User: Here are a glutaredoxin target and an antibody Fv, numbered sequentially along each chain. Which surface of the target does the binder cover?
Target: MELRIYTKTLSSCPQCDLTCREAAKLEGVDVQVFEGIDLPENAHLLEAFKSRPAPLLSAPIVTVHDDEGNEVDSWAGFIPAKIKALA
Starting design: VH: QVQLVQSGAEVKKPGASVKLSCKASGFSFSVPFLSWVRQAPGQGLEWMGEIIRIFGTTNYAQKFQGRVTITADTSTSTAYMELSSLRSEDTAVYYCARILFFVKTKGGFKPVQGFYSWGQGTLVTVSS VL: DIQMTQSPSSLSASVGDKVTITCHASQGISNYLAWYQQKPGKAPKPLIYAASNLHSGVPSRFSGGGSGADYTLTISSLQPEDFATYYCQQSNSYPFTFGQGTKVEIK

Co-folded model of the target and the binder:
Amino acid sequence: MELRIYTKTLSSCPQCDLTCREAAKLEGVDVQVFEGIDLPENAHLLEAFKSRPAPLLSAPIVTVHDDEGNEVDSWAGFIPAKIKALA
Amino acid sequence: QVQLVQSGAEVKKPGASVKLSCKASGFSFSVPFLSWVRQAPGQGLEWMGEIIRIFGTTNYAQKFQGRVTITADTSTSTAYMELSSLRSEDTAVYYCARILFFVKTKGGFKPVQGFYSWGQGTLVTVSS
Amino acid sequence: DIQMTQSPSSLSASVGDKVTITCHASQGISNYLAWYQQKPGKAPKPLIYAASNLHSGVPSRFSGGGSGADYTLTISSLQPEDFATYYCQQSNSYPFTFGQGTKVEIK
Repeated sequence: MELRIYTKTLSSCPQCDLTCREAAKLEGVDVQVFEGIDLPENAHLLEAFKSRPAPLLSAPIVTVHDDEGNEVDSWAGFIPAKIKALA
Repeated sequence: QVQLVQSGAEVKKPGASVKLSCKASGFSFSVPFLSWVRQAPGQGLEWMGEIIRIFGTTNYAQKFQGRVTITADTSTSTAYMELSSLRSEDTAVYYCARILFFVKTKGGFKPVQGFYSWGQGTLVTVSS
Repeated sequence: DIQMTQSPSSLSASVGDKVTITCHASQGISNYLAWYQQKPGKAPKPLIYAASNLHSGVPSRFSGGGSGADYTLTISSLQPEDFATYYCQQSNSYPFTFGQGTKVEIK
């Protein structure tokens, strides 16, 4: 299982901080942190998240991948129950 | 644009300490993951250590352990590096560098995109 | 510490030449390898990350390759602005070490 956290960097993001701190408690789960989803060079990635059938519109954006690399969950914002469920 | 702006050049005597700053400019943001790297005149690059604010950790190269302290002030988006007990071989340009993409593993933190953006450098000269 | 050894330490080449710089790590680094370009009096500029990915704004004449312990930077057609020193860096294990650098001189 792999957790990917996309944070913004151009303005304050308390929910990004909370998400990263909760994810830091996980054992046996690789955590990737990608800062700067709001940077101009990442505009295509941000647009892809916004264009989903269930759009992801606020930071942080979180995706969960199984051991085969398939995305098995995603959400926007700080949802501690979803992070804790990966333990 | 987003920049890392470092403090001005310093001249120090052996045995003194120096404290350098590295401020994010152009945008208001926290300092999440920064490294300090130095380069002596005519020499290569040498990693000194890092601060990873959101995980509450610092890591230092063993060579600098006990002489270097890296801190950050999130309210001002500024990181600091203090090097004590200076000697002539500490004469170098000191860079701060930001890591944007990394993986937290059992073995530590691994920058995936290397050091993404660098400050302009600060010359520290240590002479008798 | 993982030692990073670049070859050659320096080279001279003409505009239009293909230039290849190698970087050998003392152990496997799992593609946690970056390349930087540095011109005199300037901070290093990121070129390549994760062994083979170009940073934004880097010309396509630059490419990276390799795996395990052995990596390369290639400039397919050297331009006058490519006169610089190039460094590899591993970010797999502490301390994050750099190669000694390769100075590329025009002619």

Advisor: It covers a loop around target Thr9 to Cys13, the helix carrying Cys16, Asp17, Cys20 and Arg21, and the strand from Asp30 to Glu35, with Glu41 at the edge. Acidic residues (Asp17, Asp30, Glu35, Glu41) are interspersed with greasy ones such as Val33 and Phe34. The heavy-chain does most of the work. Its third CDR loop runs along the strand, with Leu100, Phe102 and Lys104 pairing backbone to backbone, while its second loop meets the helix. The structures and the binding outcomes are all a model's plausible estimates; nothing here has been measured.

User: The first step is heavy-chain Y116L, in the third CDR loop. What happens?

Advisor: Tyr116 hydrogen-bonds to target Glu41. The mutation is predicted to weaken binding, so the starting design remains the incumbent. Leu116 has no steady contact with the target, and heavy-chain Arg98 also loses its bonds to target Thr9 and Glu35. Probably leucine fails here because it cannot hydrogen-bond to an acid.

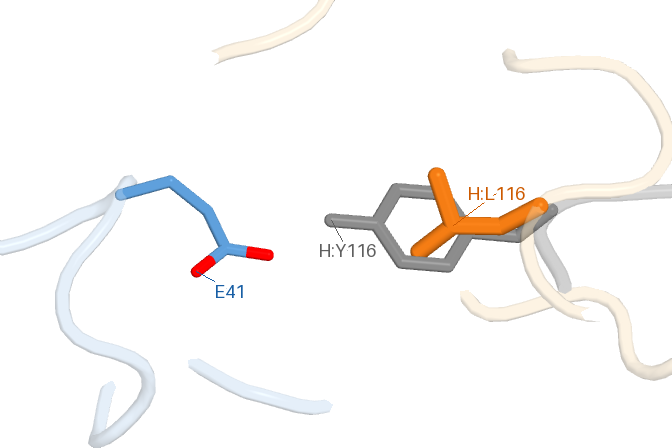
Heavy-chain Y116L near target Glu41, with the old side chain gray, the new one orange and the target blue. These views use one predicted model apiece and draw its polar contacts as dashes; some don't hold up in repeat predictions, and the text doesn't count them.

User: Next is heavy-chain F33Y, in the first CDR loop. Does the added hydroxyl matter?

Advisor: Phe33 has no steady contact with the target. Predicted affinity is higher with tyrosine, and F33Y becomes part of the incumbent. Yet Tyr33 makes no steady contact either; the one recorded gain is neighboring Phe27 resting on target Thr9. The contacts leave the improvement largely unexplained.

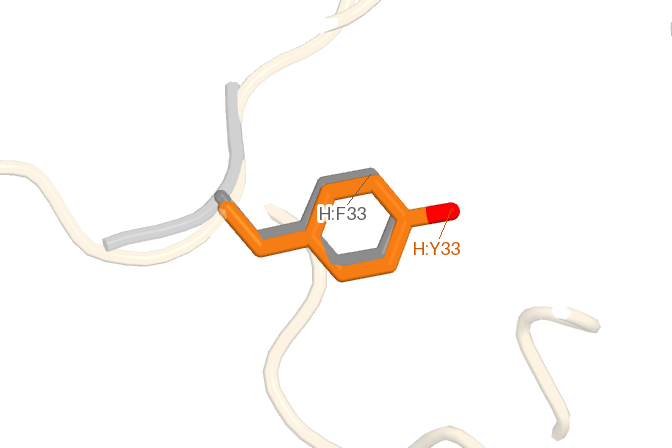
Heavy-chain F33Y, with no target residue close enough to be drawn.

User: The next step joins two heavy-chain mutations, P32M/V103P. What do those residues do beforehand?

Advisor: Pro32, in the first loop, only grazes target Glu35. Val103, in the third, sits against target Asp30 and Gln32. The pair scores far below the incumbent, which stays. The model no longer places the binder with confidence, so there are no new contacts to read. Proline is rigid and lacks a backbone N-H, which could disturb a loop that pairs through its backbone, but this step cannot separate the two mutations.

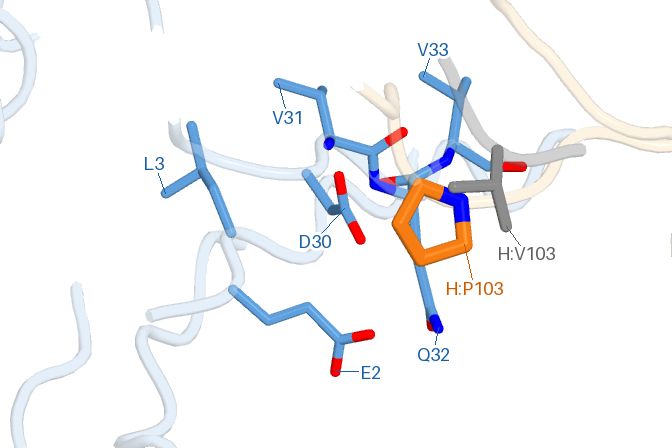
Heavy-chain V103P laid onto the earlier design's pose, near target Asp30, Val31, Gln32 and Val33.

User: Then heavy-chain F29Y, again in the first loop. Is this like F33Y?

Advisor: It is the same chemical change in a different setting, since Phe29 lies against target Ser12. This one ranks lower than the incumbent, and Phe29 is kept. Tyr29 loses its steady contact. Heavy-chain Arg53 also moves away from the like-charged target Arg21, which ought to help, so that is not the cause. Perhaps the extra polar group is poorly accommodated where the plain ring sat.

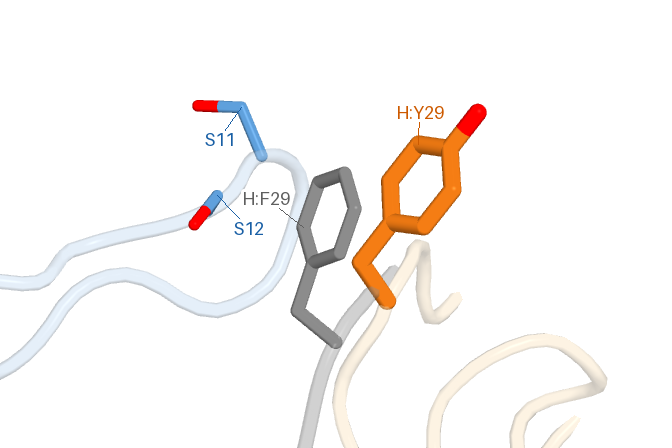
Heavy-chain F29Y near target Ser11 and Ser12.

User: Heavy-chain T105V comes next, in the third loop. The two side chains are nearly the same size, so what changes?

Advisor: Polarity does: a hydroxyl gives way to a methyl. Thr105 makes only slight contact with target Asp30. The mutation is computed to be strongly unfavorable and is dropped. Val105 has no steady contact. A greasy group may suit the neighborhood of an acid less well, but so small a lost contact doesn't account for so large a drop.

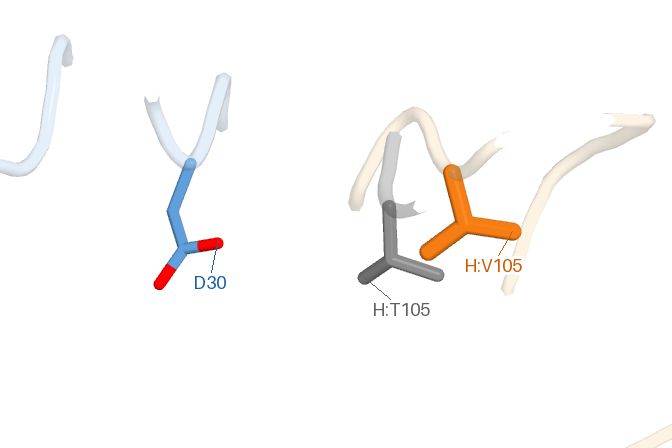
Heavy-chain T105V near target Asp30.

User: Now two heavy-chain mutations together, S28Q/I99Y. Where do they sit?

Advisor: Ser28, in the first loop, nestles against target Ser11; Ile99, in the third, just brushes target Glu35. Predicted affinity is much lower, and the incumbent holds. The binder's placement becomes uncertain, leaving no dependable new contacts. Both replacements are bulkier, so crowding is a reasonable suspicion, though the fault could lie with either.

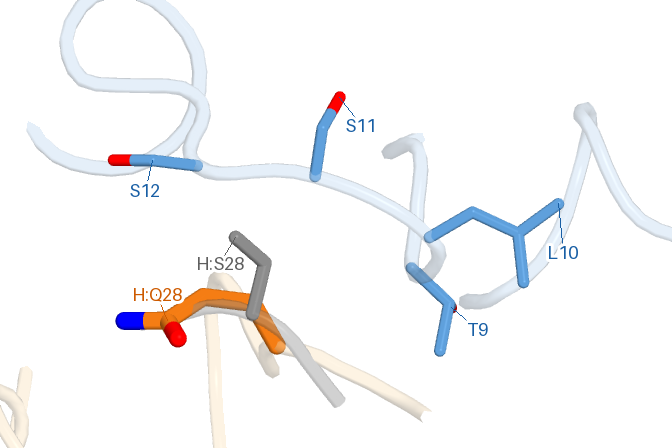
Heavy-chain S28Q near target Thr9, Leu10, Ser11 and Ser12.

User: The next step is heavy-chain I54L, in the second loop. Can moving one methyl branch matter?

Advisor: Ile54 rests on target Cys20. With leucine the design ranks higher, and I54L joins F33Y in the incumbent. Leu54 touches target Thr7, Cys16, Asp17, Cys20 and Glu35, and its backbone hydrogen-bonds to Arg21. Both side chains are equally greasy, so the likely benefit is leucine's different shape, which appears to reach more of the helix surface.

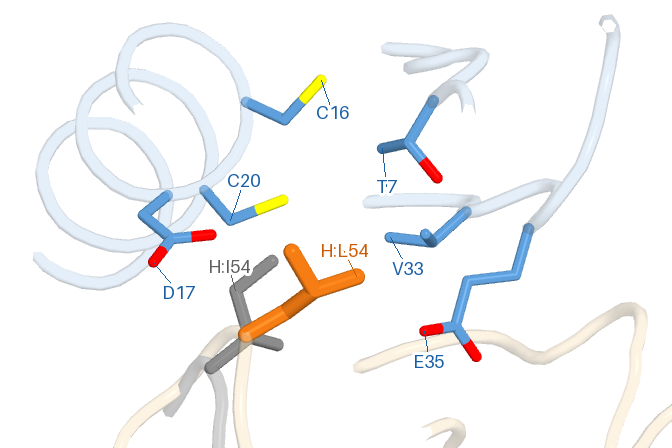
Heavy-chain I54L near target Thr7, Cys16, Asp17, Cys20, Val33 and Glu35.

User: After that come heavy-chain P32L and light-chain S56H, made together. What is there to begin with?

Advisor: Very little: Pro32 skims target Glu35, and light-chain Ser56, in the second CDR loop, has no steady contact. The pair is predicted to strengthen binding, and both mutations enter the incumbent. Leu32 still only skims Glu35, while His56 now lies against target Glu41. Elsewhere heavy-chain Ser30 and Arg98 bond to Glu35, but Arg53 gives up its salt bridge with Asp17. A histidine beside an acid is sensible chemistry, yet the credit cannot be divided between the two.

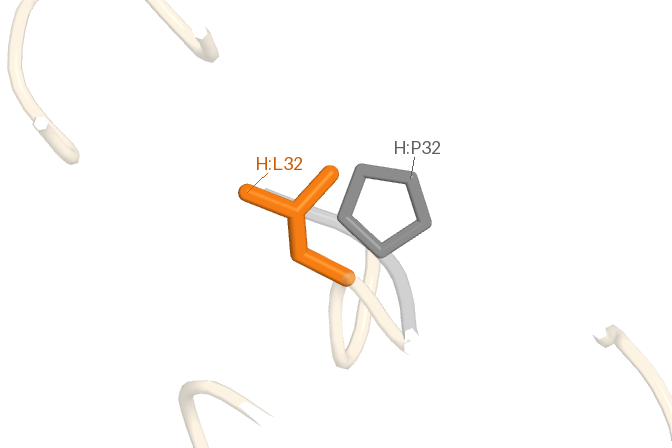
Heavy-chain P32L, with the old binder laid onto the new pose and no target residue close enough to be drawn.

User: Next is heavy-chain F102R, in the middle of the third loop. What does Phe102 do?

Advisor: It covers target Val33 with its ring and pairs with that residue backbone to backbone. Arginine scores far below the incumbent, so Phe102 stays. The model gives no trustworthy placement for the mutant. The likely problem is a charged side chain where a greasy one had met valine.

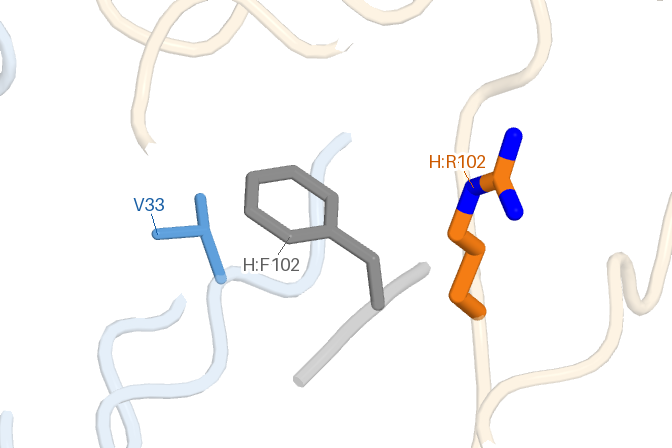
Heavy-chain F102R near target Val33.

User: One position earlier, heavy-chain F101E is tried. Is the setting similar?

Advisor: Partly. Phe101 lies over target Gln32 and Phe34, one polar and one aromatic. The mutation is computed to be highly unfavorable and is not kept. Glu101 does gain a hydrogen bond to Gln32 and still touches Phe34, while heavy-chain Ser30 loses its bond to Glu35. Presumably one new polar bond doesn't repay placing a negative charge against an aromatic ring.

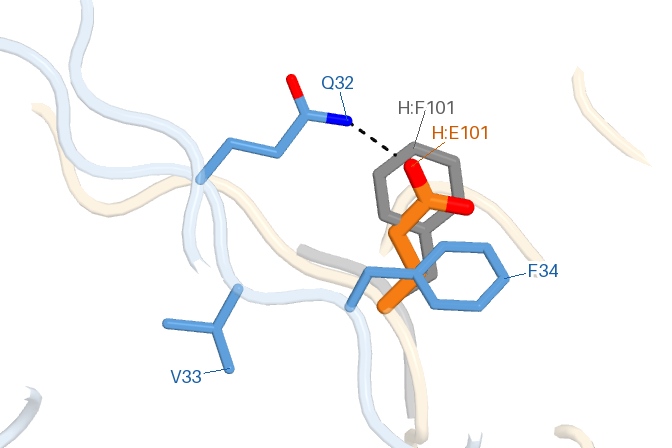
Heavy-chain F101E near target Gln32, Val33 and Phe34.

User: Heavy-chain I99L follows. Is it as mild as it looks?

Advisor: In the incumbent, Ile99 has no steady contact with the target. Even so, binding is predicted to weaken greatly, and isoleucine remains. The pose is no longer reliable. Contacts can't explain this; Ile99 may matter for the loop's own shape, which is only a guess.

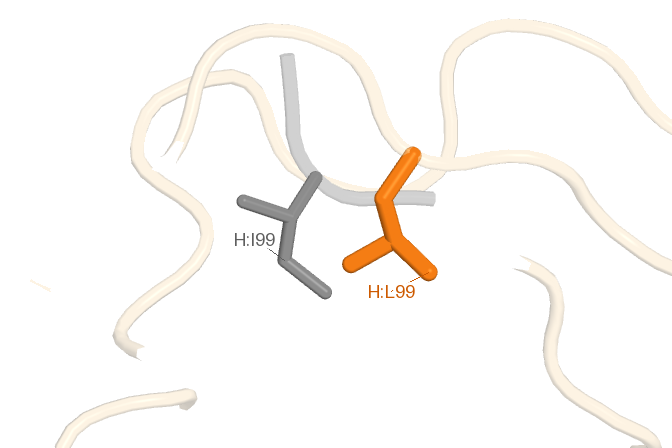
Heavy-chain I99L, with no target residue close enough to be drawn.

User: Then two heavy-chain mutations, S30P/K104E. What is at stake?

Advisor: Ser30, in the first loop, hydrogen-bonds to target Glu35, and Lys104, in the third, pairs with target Val31 through its backbone. The double mutant ranks far lower, leaving the incumbent in place. Glu104 keeps the backbone pairing, but Pro30 only grazes Glu35. Contacts from Ser28 to Thr9, Phe55 to Val33 and Thr105 to Asp30 disappear too. Proline's lack of a hydroxyl and the reversed charge at 104 are both plausible causes, and the step doesn't separate them.

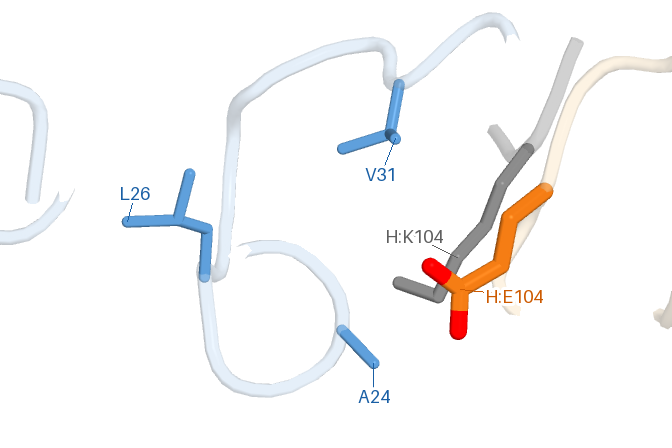
Heavy-chain K104E near target Ala24, Leu26 and Val31.

User: The next pair is heavy-chain F101M/V103I, greasy for greasy. How does it compare?

Advisor: Phe101 touches target Gln32 and Phe34; Val103 touches Asp30 and Gln32. Predicted affinity is essentially unchanged, and the incumbent is retained. Met101 keeps only Phe34, and Ile103 only Gln32. Staying greasy probably preserves most of what matters here, although two opposing effects could also cancel.

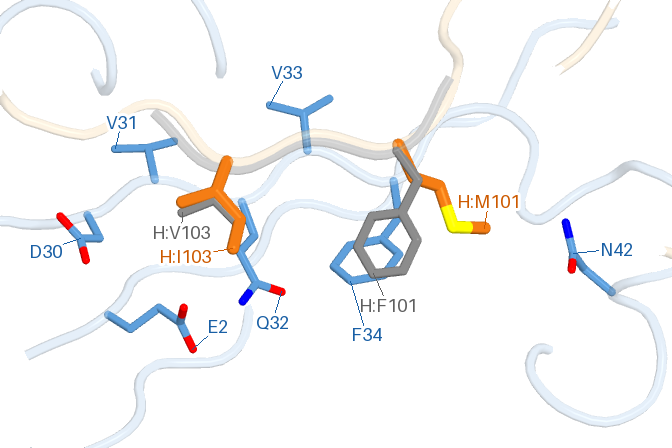
Heavy-chain V103I and F101M near target Asp30, Gln32, Val33 and Phe34.

User: Now heavy-chain L54I, which reverses an earlier mutation. Does the background matter?

Advisor: Leu54 now lies against target Asp17, Cys20 and Arg21. Going back to isoleucine scores below the incumbent, so leucine stays. Ile54 loses Arg21. Leu32 gains contact with Glu35, but Phe27 and Ser28 let go of Thr9. As before, leucine's shape seems to suit the helix better.

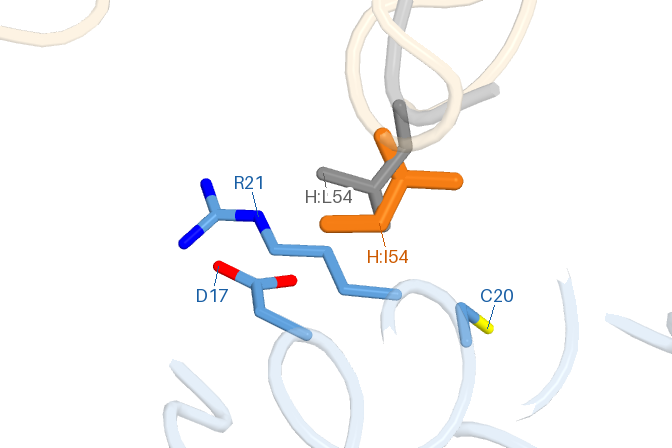
Heavy-chain L54I near target Asp17, Cys20 and Arg21.

User: The same L54I is then combined with heavy-chain F101K. What does the second mutation add?

Advisor: The starting contacts are those already described for Leu54 and Phe101. The pair is predicted to weaken binding severely, and neither mutation is kept. Since L54I alone costs less, F101K appears to deepen the loss. Lys101 still touches Gln32 and Phe34, and Arg53 even regains its salt bridge with Asp17. A charge against Phe34 is the likely drawback.

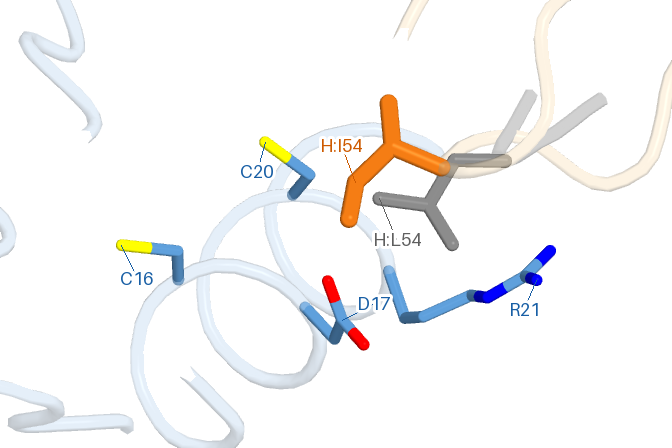
Heavy-chain L54I, from the step that also carries F101K, near target Cys16, Asp17, Cys20 and Arg21.

User: Next, heavy-chain L32K/F101L. How do these fare?

Advisor: Leu32 skims target Glu35, and Phe101 covers Gln32 and Phe34. Together the mutations rank far below the incumbent, which is unchanged. Lys32 makes only faint contact with Thr7, Lys8, Asp17 and Glu35, and Leu101 keeps Phe34 alone. Ser30 also loses its bond to Glu35. Lysine near target Lys8 and a lost aromatic ring may both hurt; their shares are unknown.

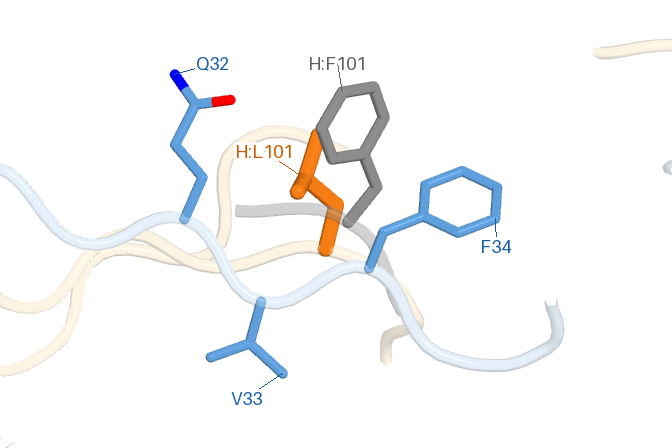
Heavy-chain F101L near target Gln32, Val33 and Phe34.

User: That was the last step. Which design stands as the best?

Advisor: The one carrying heavy-chain P32L, F33Y and I54L with light-chain S56H. Its predicted affinity is far higher than the starting design's.
Final design: VH: QVQLVQSGAEVKKPGASVKLSCKASGFSFSVLYLSWVRQAPGQGLEWMGEIIRLFGTTNYAQKFQGRVTITADTSTSTAYMELSSLRSEDTAVYYCARILFFVKTKGGFKPVQGFYSWGQGTLVTVSS VL: DIQMTQSPSSLSASVGDKVTITCHASQGISNYLAWYQQKPGKAPKPLIYAASNLHHGVPSRFSGGGSGADYTLTISSLQPEDFATYYCQQSNSYPFTFGQGTKVEIK

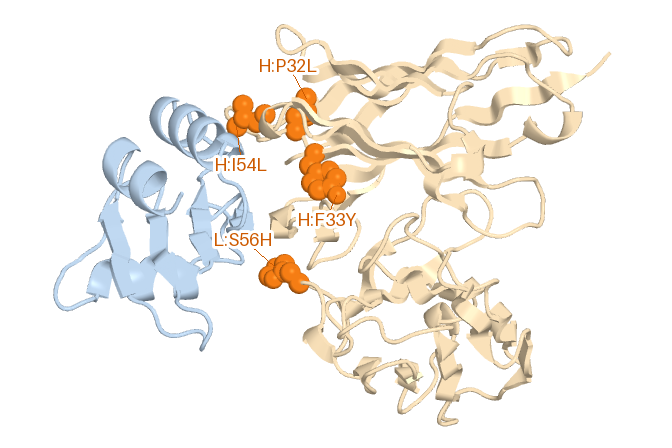
The whole final complex, target pale blue and binder pale orange, with the side chains that differ from the start as orange spheres.

User: So what does this target want from a binder?

Advisor: The predictions favor a heavy-chain third loop that pairs with the target strand through its backbone and keeps greasy side chains facing it. Position 102 needs a greasy residue such as Phe over Val33; arginine fails. Position 101 favors Phe: glutamate fails alone, lysine appears harmful, and methionine holds level alongside V103I. Tyr116 should stay to bond with Glu41, and Thr105 should stay near Asp30.

Against the helix, position 54 favors leucine over isoleucine, a preference seen in both directions. In the first loop, Phe29 is better left without a hydroxyl, whereas position 33 gains from one. Ile99 is best left alone despite its lack of steady contact.

Other lessons are tentative because mutations came together. Leu32 and light-chain His56 succeed as a pair, while losses accompany methionine or lysine at 32, proline at 30 or 103, glutamine at 28 and glutamate at 104. The main things to avoid are charges against Val33 and Phe34, and the assumption that a residue with few contacts is free to change.